# Fitting an antibody Fv to the ttgABC operon repressor

The starting design is an antibody Fv that sits across helices and loops of the toluene efflux pump ttgABC operon repressor from Nocardia. Structures and effects on binding alike are computed here, not measured.

Target: MSENPPSTPRRDDSGTGPVGRAAVVAAVTEAAADLFAERGPAATSIRDIAERAGVNHGLVFRHLGAKDKLVGAVLSYLGEQSGALAAAGQLTATDPRLRRHLTVLARCILDGYPVGELQEQFPVVAMLIENLRPQMDSDRAAGLAVAHLAAFAMGWQLLEPFLRSAAGLRELTDAELRASIEAQAARMLRPDPTLP

Starting design: VH: EVQLLESGGRLVQPGGSLTLSCAASGFALSKVDMSWLRQAPGKGLEWVSGINPVLNIKYYAASVKGRFTISRDNSKNTLYLQMNSLTADDTAVYYCAKEVVSKEKQYSFDYWGQGTLVTVSS VL: DIQMTQSPSTLSASVGDRVNITCRASQSIRDRLAWYQQKPGKAPKFLMYKATNLQTGVPSRFSGSGSGTEFTLTISSLQPDDFATYYCQHTYDLHPTFGQGTKVEIK

Folding the sequences together gives this model.
């Protein structure tokens, strides 16, 4: 006997209501985000997600479509979560929710998903570009600055154990490393006026 | 109209702690780098701490690092400075200041509050 | 950090005088210098940027010159409103530092 799901979405009697759909979509998206962070989309089945979310696996396909669309939905959800935190002034460079977002993004890329095509909105990137643009000569220059920052953040997120070992940094405390990473991110967000 | 109002300055014993607040109006803290600066009695200006608007990246002068913490609450449009392990050298008028978001005026502070006095004395 | 040094520390002058205040940086900061005016009991007022440019609302009797390591703020004809302390600040990198100030006093 399987465990009862937390709740079953209600169906609109007219056959078009979103109320039950919204609850199913939210539960599935959150479960998929966790599983994608743990093992990647290639190693995660629709059944795995349905079990984690406590919903019928047929409902996953019906509401969210094939796995490509599900990957896009998860990335959009995580992007909106990070954007909302940034807008509220609650997002930090080391926030666990940002860490999950970047981990999911990385695993989707490594599993061969075209994440740039599957996700159409990038709220945190857009906010960073908006902040930097007045200090830059062009949209391209602002875009490059944010791309460099994103690559830097992703690199530390994915490669920290390797980088500590390879660069002789095993004895740095987490606080010392975090401080160094944040100092460099600050330089990237405030372009050196001596460079074009 | 841009306005900044500091509060919370008072007399504190050495080793004590204090939190300063800076209420901002006329602009969103979410859009600009903000800083705390200070001026000891009869002395010049010293930059203390700054914070990035999107990722809340925080940076500090060497003289306060590890003792002071800058933070912000965008929903209240308010900047904070938590000061711990205070010494007589921390006695100053503390200003919050808005950084100009402009290529030509980078790293300049176009609006300042009136300041709040912190006195560290036995 | 870049050290900013101002001279003189105090300057006595009369209304109508031409006043020069010097600021030196410990390394080249190109044209990345700001000036501030501060009156007793008040916050600093942003006066000039990029060594030579006036902030909006600043009278044209103020001017700036210099680049590299040597900078000058000039008041061409001192007015009663100009008795204050003036600070330079480099705007060259992420760690702003200020000169120690030049107090302009009535003679």
């Amino acid at each position: 006997m399987s465990e009862n799901p937390p709740s079953t979405p209600r169906r609109d009697d007219s056959g078009t209501g979103p109320v039950g759909r919204a609850a199913v979509v939210a539960a599935v998206t959150e479960a998929a985000a966790d599983l994608f962070a743990e093992r990647g989309p290639a190693a995660t089945s629709i059944r795995d997600i349905a079990e984690r979310a406590g919903v019928n696996h047929g409902l996953v396909f019906r509401h969210l479509g094939a796995k490509d669309k599900l990957v896009g939905a998860v990335l959009s959800y995580l992007g909106e979560q990070s954007g909302a935190l940034a807008a509220a002034g609650q997002l930090t460079a080391t926030d666990p929710r940002l860490r999950r977002h970047l981990t999911v993004l990385a695993r989707c890329i490594l599993d061969g998903y075209p994440v740039g095509e599957l996700q159409e909105q990038f709220p945190v990137v857009a906010m960073l570009i908006e902040n930097l643009r007045p200090q830059m000569d062009s949209d391209r220059a602002a875009g490059l600055a944010v791309a460099h920052l994103a690559a830097f953040a992703m690199g530390w997120q994915l490669l920290e154990p390797f980088l500590r070992s390879a660069a002789g940094l095993r004895e740095l405390t987490d606080a010392e490393l975090r401080a160094s990473i944040e100092a460099q991110a600050a330089r990237m967000l405030r372009p050196d006026p001596t460079l074009p | 109209e841009v306005q900044l109002l500091e509060s919370g300055g008072r007399l504190v014993q050495p080793g004590g702690s204090l939190t300063l607040s800076c209420a901002a109006s006329g602009f969103a803290l979410s859009k600009v780098d903000m800083s705390w600066l200070r001026q000891a009695p009869g002395k010049g200006l010293e930059w203390v701490s700054g914070i990035n608007p999107v990722l809340n990246i925080k940076y500090y002068a060497a003289s306060v690092k590890g003792r002071f913490t800058i933070s912000r609450d965008n929903s209240k449009n308010t900047l904070y400075l938590q000061m711990n392990s205070l010494t007589a050298d921390d006695t100053a008028v503390y200003y919050c200041a808005k950084e100009v978001v402009s290529k030509e005026k980078q790293y300049s502070f176009d609006y300042w509050g009136q300041g709040t006095l912190v006195t560290v004395s036995s | 950090d870049i050290q900013m040094t101002q001279s003189p520390s105090t300057l006595s002058a009369s209304v109508g005088d031409r006043v020069n205040i010097t600021c030196r940086a410990s390394q080249s900061i190109r044209d990345r210098l700001a000036w501030y005016q501060q009156k007793p009991g008040k916050a600093p007022k942003f006066l000039m940027y990029k060594a030579t440019n006036l902030q909006t609302g600043v009278p044209s009797r103020f001017s700036g010159s210099g680049s590299g390591t040597e900078f000058t703020l000039t008041i061409s004809s001192l007015q009663p409103d100009d008795f204050a302390t003036y600070y330079c600040q480099h705007t060259y990198d992420l760690h702003p530092t200020f000169g120690q100030g030049t107090k302009v006093e009535i003679k």

Numbering is sequential along each chain. Heavy-chain CDR-H2 lies against the target's Leu91, Met127, Leu128 and the helix around Ala186. Heavy-chain Asp33 and Glu99 form salt bridges with target Arg190, while CDR-H3 reaches target Pro134 to Asp137. The light chain meets target Arg187, Arg190, Pro193 and Thr194.

Each round modifies the best design so far, called the template.

## Heavy-chain CDR-H2 and CDR-H3

Round 1. What does heavy-chain Leu55→Lys do to complex formation?

Result: Complex formation is predicted to be disfavoured. Leu55 packs against target Leu91 and Leu128, whereas the lysine variant has no reliable pose. A charge probably sits poorly among these leucines.

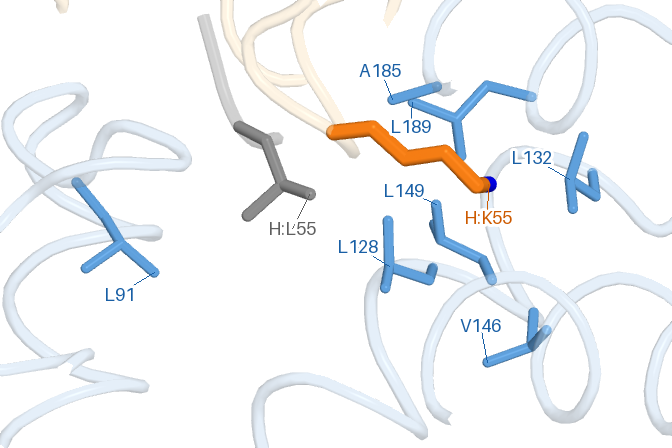
Heavy-chain Leu55→Lys overlaid on the template's pose near target Leu91 and Leu128, with the old side chain gray, the new orange and target residues blue. Throughout, dashed lines are the polar contacts of just the one model drawn; a bond that most other predictions lack is treated as absent in the text.

Round 2. Does heavy-chain Tyr107→Gly enhance affinity over the template?

Result: Yes, predicted affinity is enhanced, and this becomes the template. Tyr107 lies against target Arg190 and Pro193 and hydrogen-bonds to the Arg190 backbone; glycine only grazes Arg190.

Light-chain packing on target Pro193 and Thr194 is lost too. In exchange, heavy-chain Lys103 reaches Pro193, and light-chain Arg30 gains a salt bridge to target Asp192 and a hydrogen bond to Thr194. Removing the ring may let this target loop settle differently.

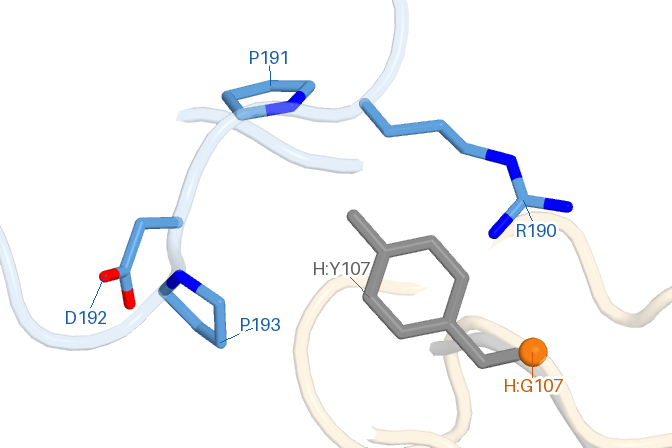
Heavy-chain Tyr107→Gly beside target Arg190 to Pro193.

Round 3. How does heavy-chain Ser102→Tyr affect the bound state?

Result: The modelled bound state is strongly destabilised. Serine just brushes target Pro134 and Gln135, and with tyrosine the placement becomes uncertain. The ring may be too bulky here.

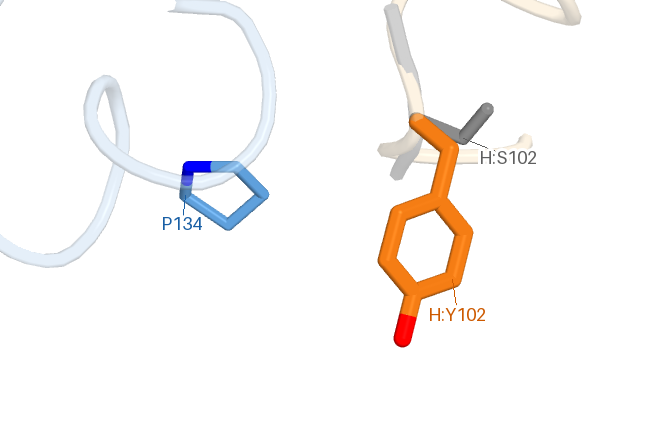
Heavy-chain Ser102→Tyr beside target Pro134.

## CDR-L1 and the heavy-chain loops

Round 4. Would light-chain Arg30→Val/Arg32→Glu hurt the binder's grip?

Result: Yes, it is expected to weaken binding greatly. Arg30 bonds with target Asp192 and Thr194, and Arg32 skims Pro193. The variant has no dependable pose. Losing positive charge near Asp192 could explain this, though neither substitution is tested alone.

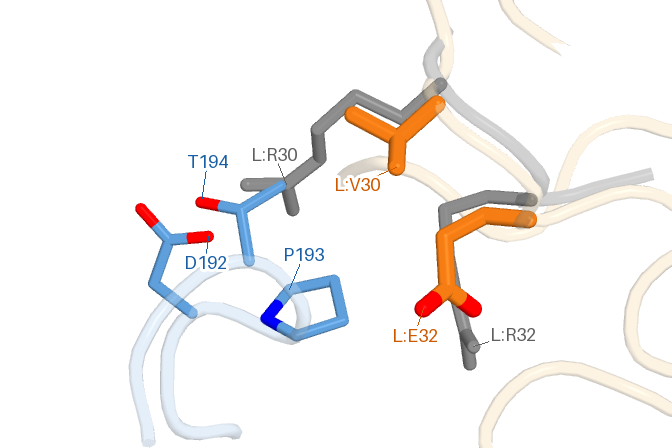
Light-chain Arg30→Val/Arg32→Glu beside target Asp192, Pro193 and Thr194.

Round 5. Is heavy-chain Gly107→Glu an upgrade?

Result: No, a predicted downgrade. Glutamate might seem a natural partner for the target's Arg190, which glycine hardly reaches, but no clear pose emerges. Since glycine also beats tyrosine, this position seems to favour empty space.

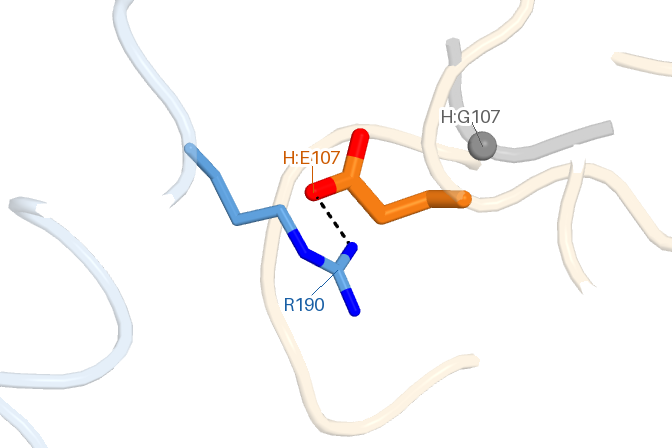
Heavy-chain Gly107→Glu beside target Arg190.

Round 6. What happens to complex formation with heavy-chain Leu55→Ile?

Result: It is predicted to be essentially unaffected, so the template stays. The side chain trades target Leu128 for Leu189. Heavy-chain Pro53 picks up target Asn131, while heavy-chain Lys103 leaves Pro193. Unlike lysine, isoleucine keeps the contact hydrophobic, which probably explains the tolerance.

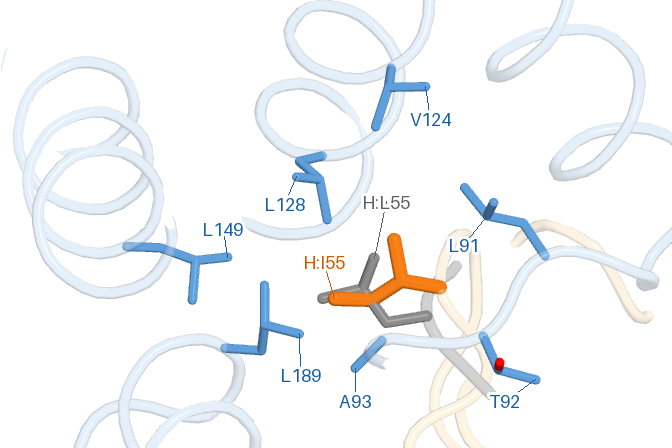
Heavy-chain Leu55→Ile among target Leu91, Leu128 and Leu189.

Round 7. Does heavy-chain Lys31→His/Val54→Tyr/Leu55→Tyr enhance affinity?

Result: No, predicted affinity is sharply diminished. In the template, Lys31 pairs with target Glu130, Val54 touches Met127 and Leu128, and Leu55 touches Leu128. The variant's placement is unresolved. Adjacent tyrosines may crowd this helix, but the lysine is lost at the same time.

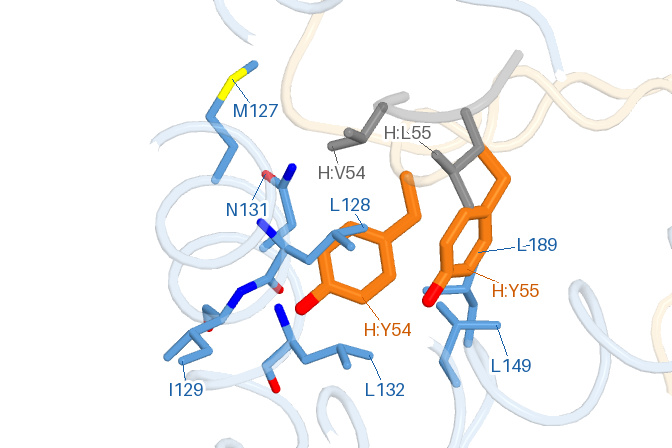
Heavy-chain Val54→Tyr/Leu55→Tyr overlaid on the template's pose near target Met127 and Leu128.

Round 8. What is the impact of heavy-chain Asn52→Trp/Gln106→Asn on the bound state?

Result: It is predicted to be heavily destabilised, with no trustworthy pose. Asn52 grazes target Leu189, while Gln106 hydrogen-bonds to target Gln135 and rests on Arg190. Tryptophan may be too large, the new asparagine too short, or both.

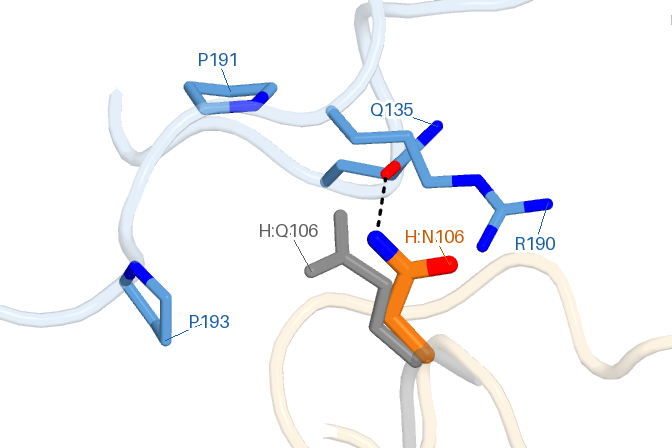
Heavy-chain Gln106→Asn near target Gln135 and Arg190.

## Light-chain CDR-L3

Round 9. Would light-chain Leu94→Glu loosen the binder's hold?

Result: Yes, predicted binding is much weaker. Leucine nestles against target Ala186, Arg187 and Arg190, while glutamate yields no settled pose. Arginine has a hydrocarbon stem as well as a charged tip, and packing against those stems may matter more here than charge pairing.

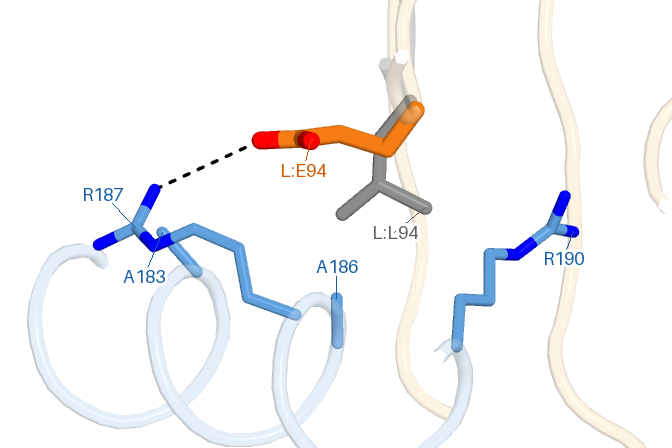
Light-chain Leu94→Glu beside target Ala186, Arg187 and Arg190.

Round 10. Is light-chain Leu94→Phe an upgrade?

Result: No, a large predicted downgrade. Phenylalanine is hydrophobic too, yet it offers no convincing replacement for leucine's fit against target Ala186, Arg187 and Arg190. Size and shape appear to matter as well as chemistry.

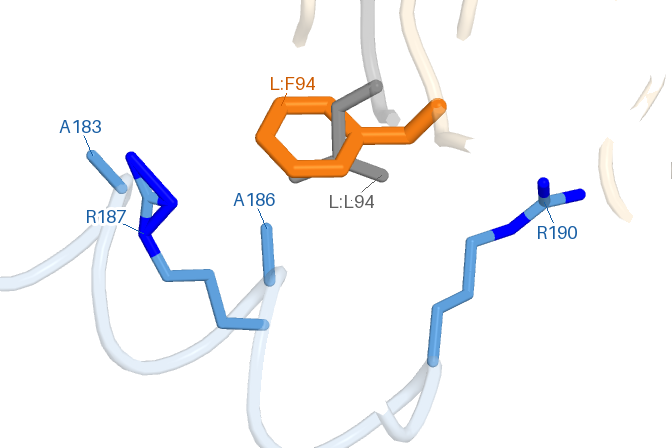
Light-chain Leu94→Phe against the target's Ala183 to Arg190 stretch.

## Loops across both chains

Round 11. How does complex formation respond to heavy-chain Pro53→Leu/Ile57→Lys with light-chain Arg32→Tyr?

Result: It is predicted to be strongly disfavoured, and the pose is uncertain. Ile57 packs against target Glu182, Ala185 and Ala186, while Pro53 and Arg32 only brush target Asn131 and Pro193, respectively. Lysine may suit the alanines poorly, or losing proline may reshape the loop; the effects cannot be separated.

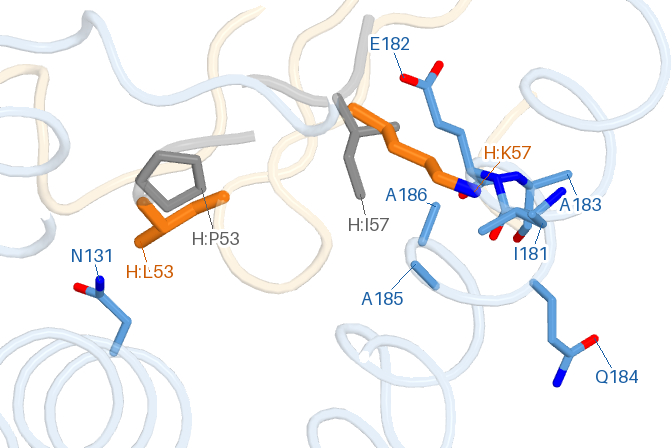
Heavy-chain Pro53→Leu/Ile57→Lys overlaid on the template's pose near target Asn131, Glu182, Ala185 and Ala186.

Round 12. Does heavy-chain Lys31→Gln/Val54→Asn/Ser102→Lys raise affinity?

Result: No, computed affinity falls steeply, with no reliable placement. The substitutions remove the charge facing target Glu130, make the contact with target Met127 and Leu128 polar, and add length beside target Pro134. Any of these could contribute.

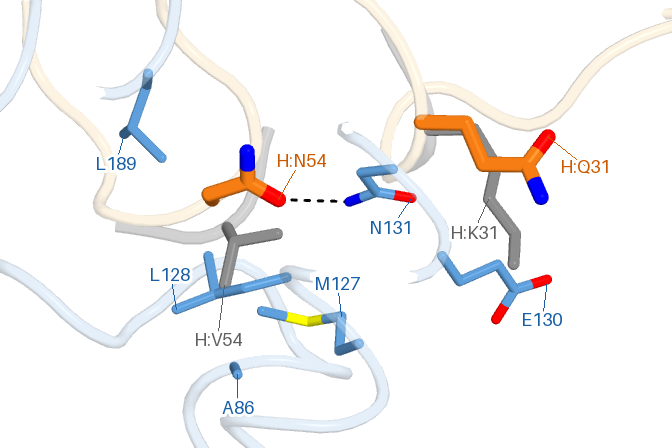
Heavy-chain Lys31→Gln/Val54→Asn near target Met127, Leu128 and Glu130.

Round 13. Where does heavy-chain Leu55→Arg with light-chain Asp93→Thr/Leu94→Arg leave the bound state?

Result: The modelled complex is severely destabilised and lacks a clear pose. Asp93 has no lasting target contact, but Leu55 packs on target Leu128, and Leu94 on target Ala186, Arg187 and Arg190. Charging both leucine positions is a plausible cause, consistent with rounds 1 and 9.

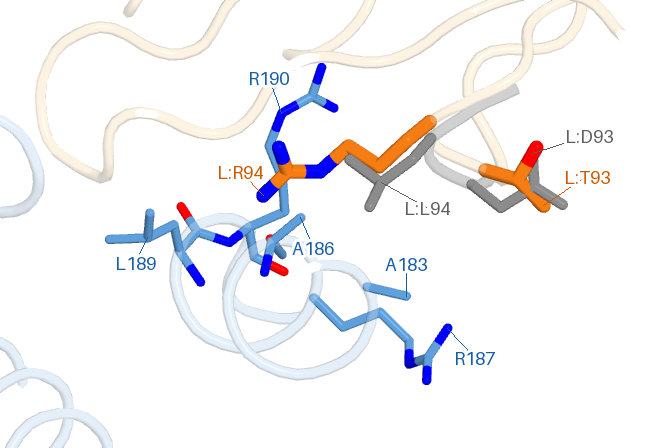
Light-chain Asp93→Thr/Leu94→Arg overlaid on the template's pose near target Ala186, Arg187 and Arg190.

## CDR-H2 and its neighbouring loops

Round 14. Would heavy-chain Ile57→Leu with light-chain His95→Phe hurt the grip?

Result: No, it is predicted to improve it greatly, and this becomes the template. Leu57 keeps isoleucine's contacts with target Glu182, Ala185 and Ala186. Phe95 grazes target Ala183 and Arg187, where histidine has no steady contact.

Heavy-chain Lys58 gains a hydrogen bond from its backbone to target Glu182, heavy-chain Tyr59 bonds to target Arg190, and heavy-chain Pro53 packs on target Asn131. Heavy-chain Lys103 and Gln106 lose their Pro193 contact and Gln135 hydrogen bond, respectively, and light-chain Arg30 loses its Asp192 salt bridge. The binder may sit better along the helix, but neither substitution can be credited alone.

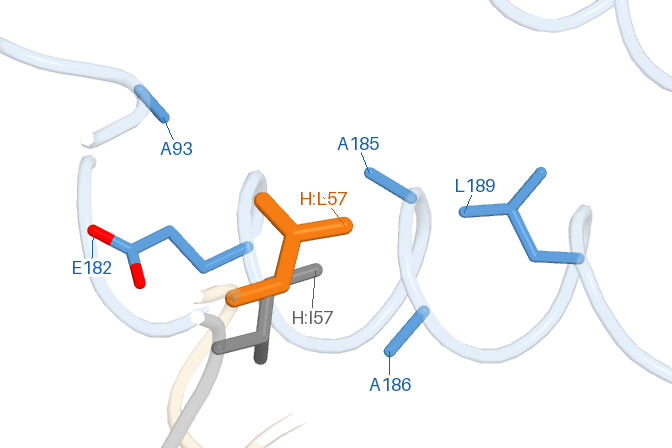
Heavy-chain Ile57→Leu against target Glu182, Ala185 and Ala186.

Round 15. Is heavy-chain Asn52→Met an upgrade?

Result: No, more of a sidegrade in the prediction, and the template stays. Methionine packs on target Ala186 and Leu189, where asparagine only skims Leu189. Heavy-chain Gln106 regains its bond to target Gln135 but leaves Pro191. Light-chain Phe95 settles onto target Arg187, while light-chain Leu94 loses Ala183 and heavy-chain Asn74 loses Ala88. Gains and losses seem to cancel.

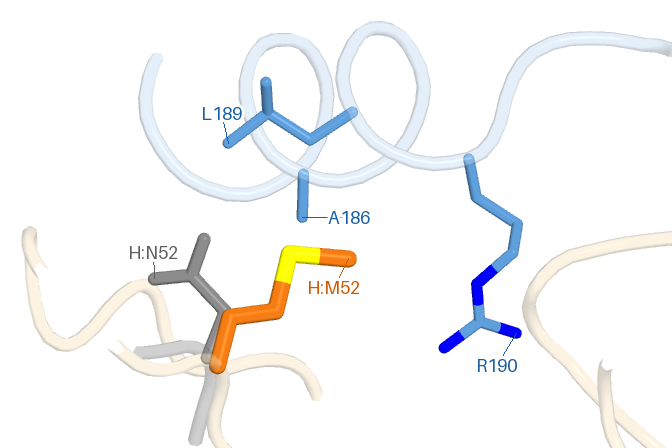
Heavy-chain Asn52→Met beside target Ala186, Leu189 and Arg190.

Round 16. What do heavy-chain Lys105→Glu/Gln106→Leu and light-chain Arg32→Glu do to complex formation?

Result: It is predicted to be markedly disfavoured, with no dependable pose. Lys105 has no regular target partner, but Gln106 rests on target Arg190 and Pro191, and Arg32 now packs on target Pro193 and bonds to the Leu195 backbone. Disturbing these contacts, or reversing charges near target Asp192, may be responsible.

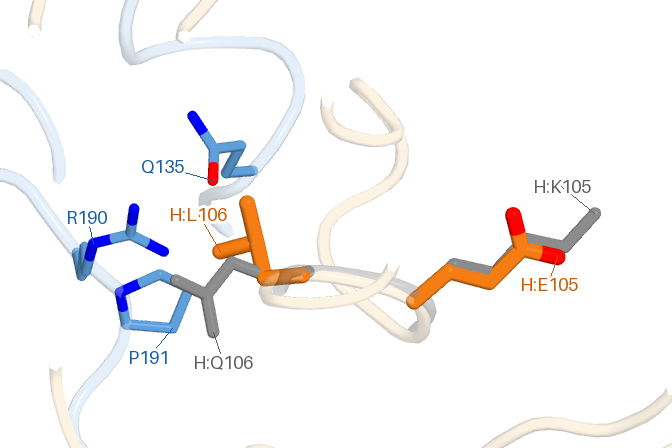
Heavy-chain Lys105→Glu/Gln106→Leu overlaid on the template's pose near target Gln135, Arg190 and Pro191.

Round 17. Does heavy-chain Val32→Tyr/Val54→Ile/Asn56→Gln enhance affinity?

Result: Yes, predicted affinity is enhanced, and all three carry forward. Tyr32 gives up valine's faint contact with target Asn131, and Ile54 stays on target Met127 and Leu128. Gln56 keeps asparagine's hydrogen bond to the target's Leu91 backbone, drops the one to Gly89 and packs on Thr92.

Elsewhere in the heavy chain, Asn74 swaps packing on target Ala88 for a bond to the Gly89 backbone, Leu55 bonds backbone to backbone with target Ala93, and Tyr59 reaches target Ala183. Heavy-chain Lys31 loses its Glu130 salt bridge, and light-chain Arg32 its packing on Pro193. A closer fit to the target's Gly89 to Ala93 loop may explain the gain, which belongs to the set.

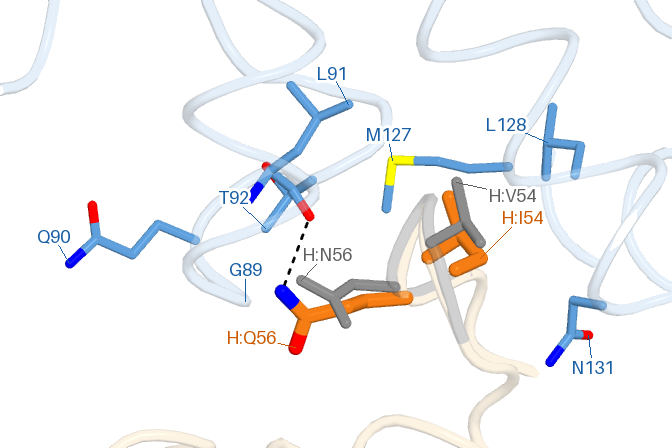
Heavy-chain Val54→Ile/Asn56→Gln near target Gly89 to Thr92, Met127 and Leu128.

## The assembled interface

The best design overall combines rounds 2, 14 and 17. It is predicted to bind far better than the start, with a confidently modelled interface.

Final design: VH: EVQLLESGGRLVQPGGSLTLSCAASGFALSKYDMSWLRQAPGKGLEWVSGINPILQLKYYAASVKGRFTISRDNSKNTLYLQMNSLTADDTAVYYCAKEVVSKEKQGSFDYWGQGTLVTVSS VL: DIQMTQSPSTLSASVGDRVNITCRASQSIRDRLAWYQQKPGKAPKFLMYKATNLQTGVPSRFSGSGSGTEFTLTISSLQPDDFATYYCQHTYDLFPTFGQGTKVEIK

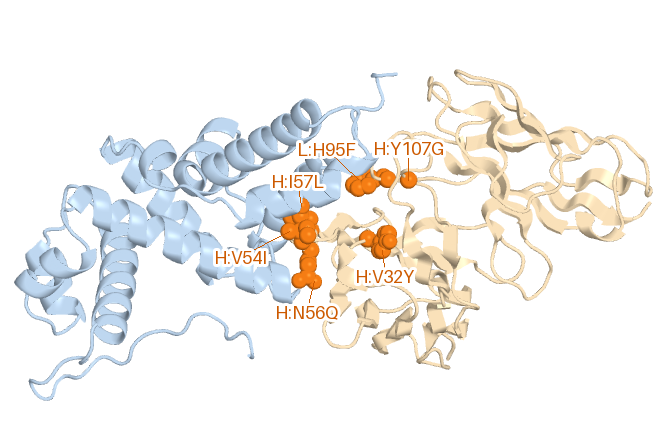
The whole final complex, with the target pale blue, the binder pale orange and side chains that differ from the start as orange spheres.

## What this target wants

The predictions favour aliphatic side chains on the target's hydrophobic surfaces: heavy-chain Ile54 and Leu55 against Leu91, Met127 and Leu128, heavy-chain Leu57 against Ala185 and Ala186, and light-chain Leu94 against Ala186, Arg187 and Arg190.

Polar contacts surround this packing. Heavy-chain Asp33, Glu99 and Tyr59 hold target Arg190, heavy-chain Lys103 pairs with target Asp137, and heavy-chain Gln56 and Asn74 bond to the backbone of the target's Gly89 to Ala93 loop. These roles are read from the structures rather than from single substitutions.

The predictions also favour glycine at heavy-chain 107 and serine over tyrosine at heavy-chain 102. They argue against charge at heavy-chain 55, against glutamate or phenylalanine at light-chain 94, and against adding an acid merely because a target arginine is nearby.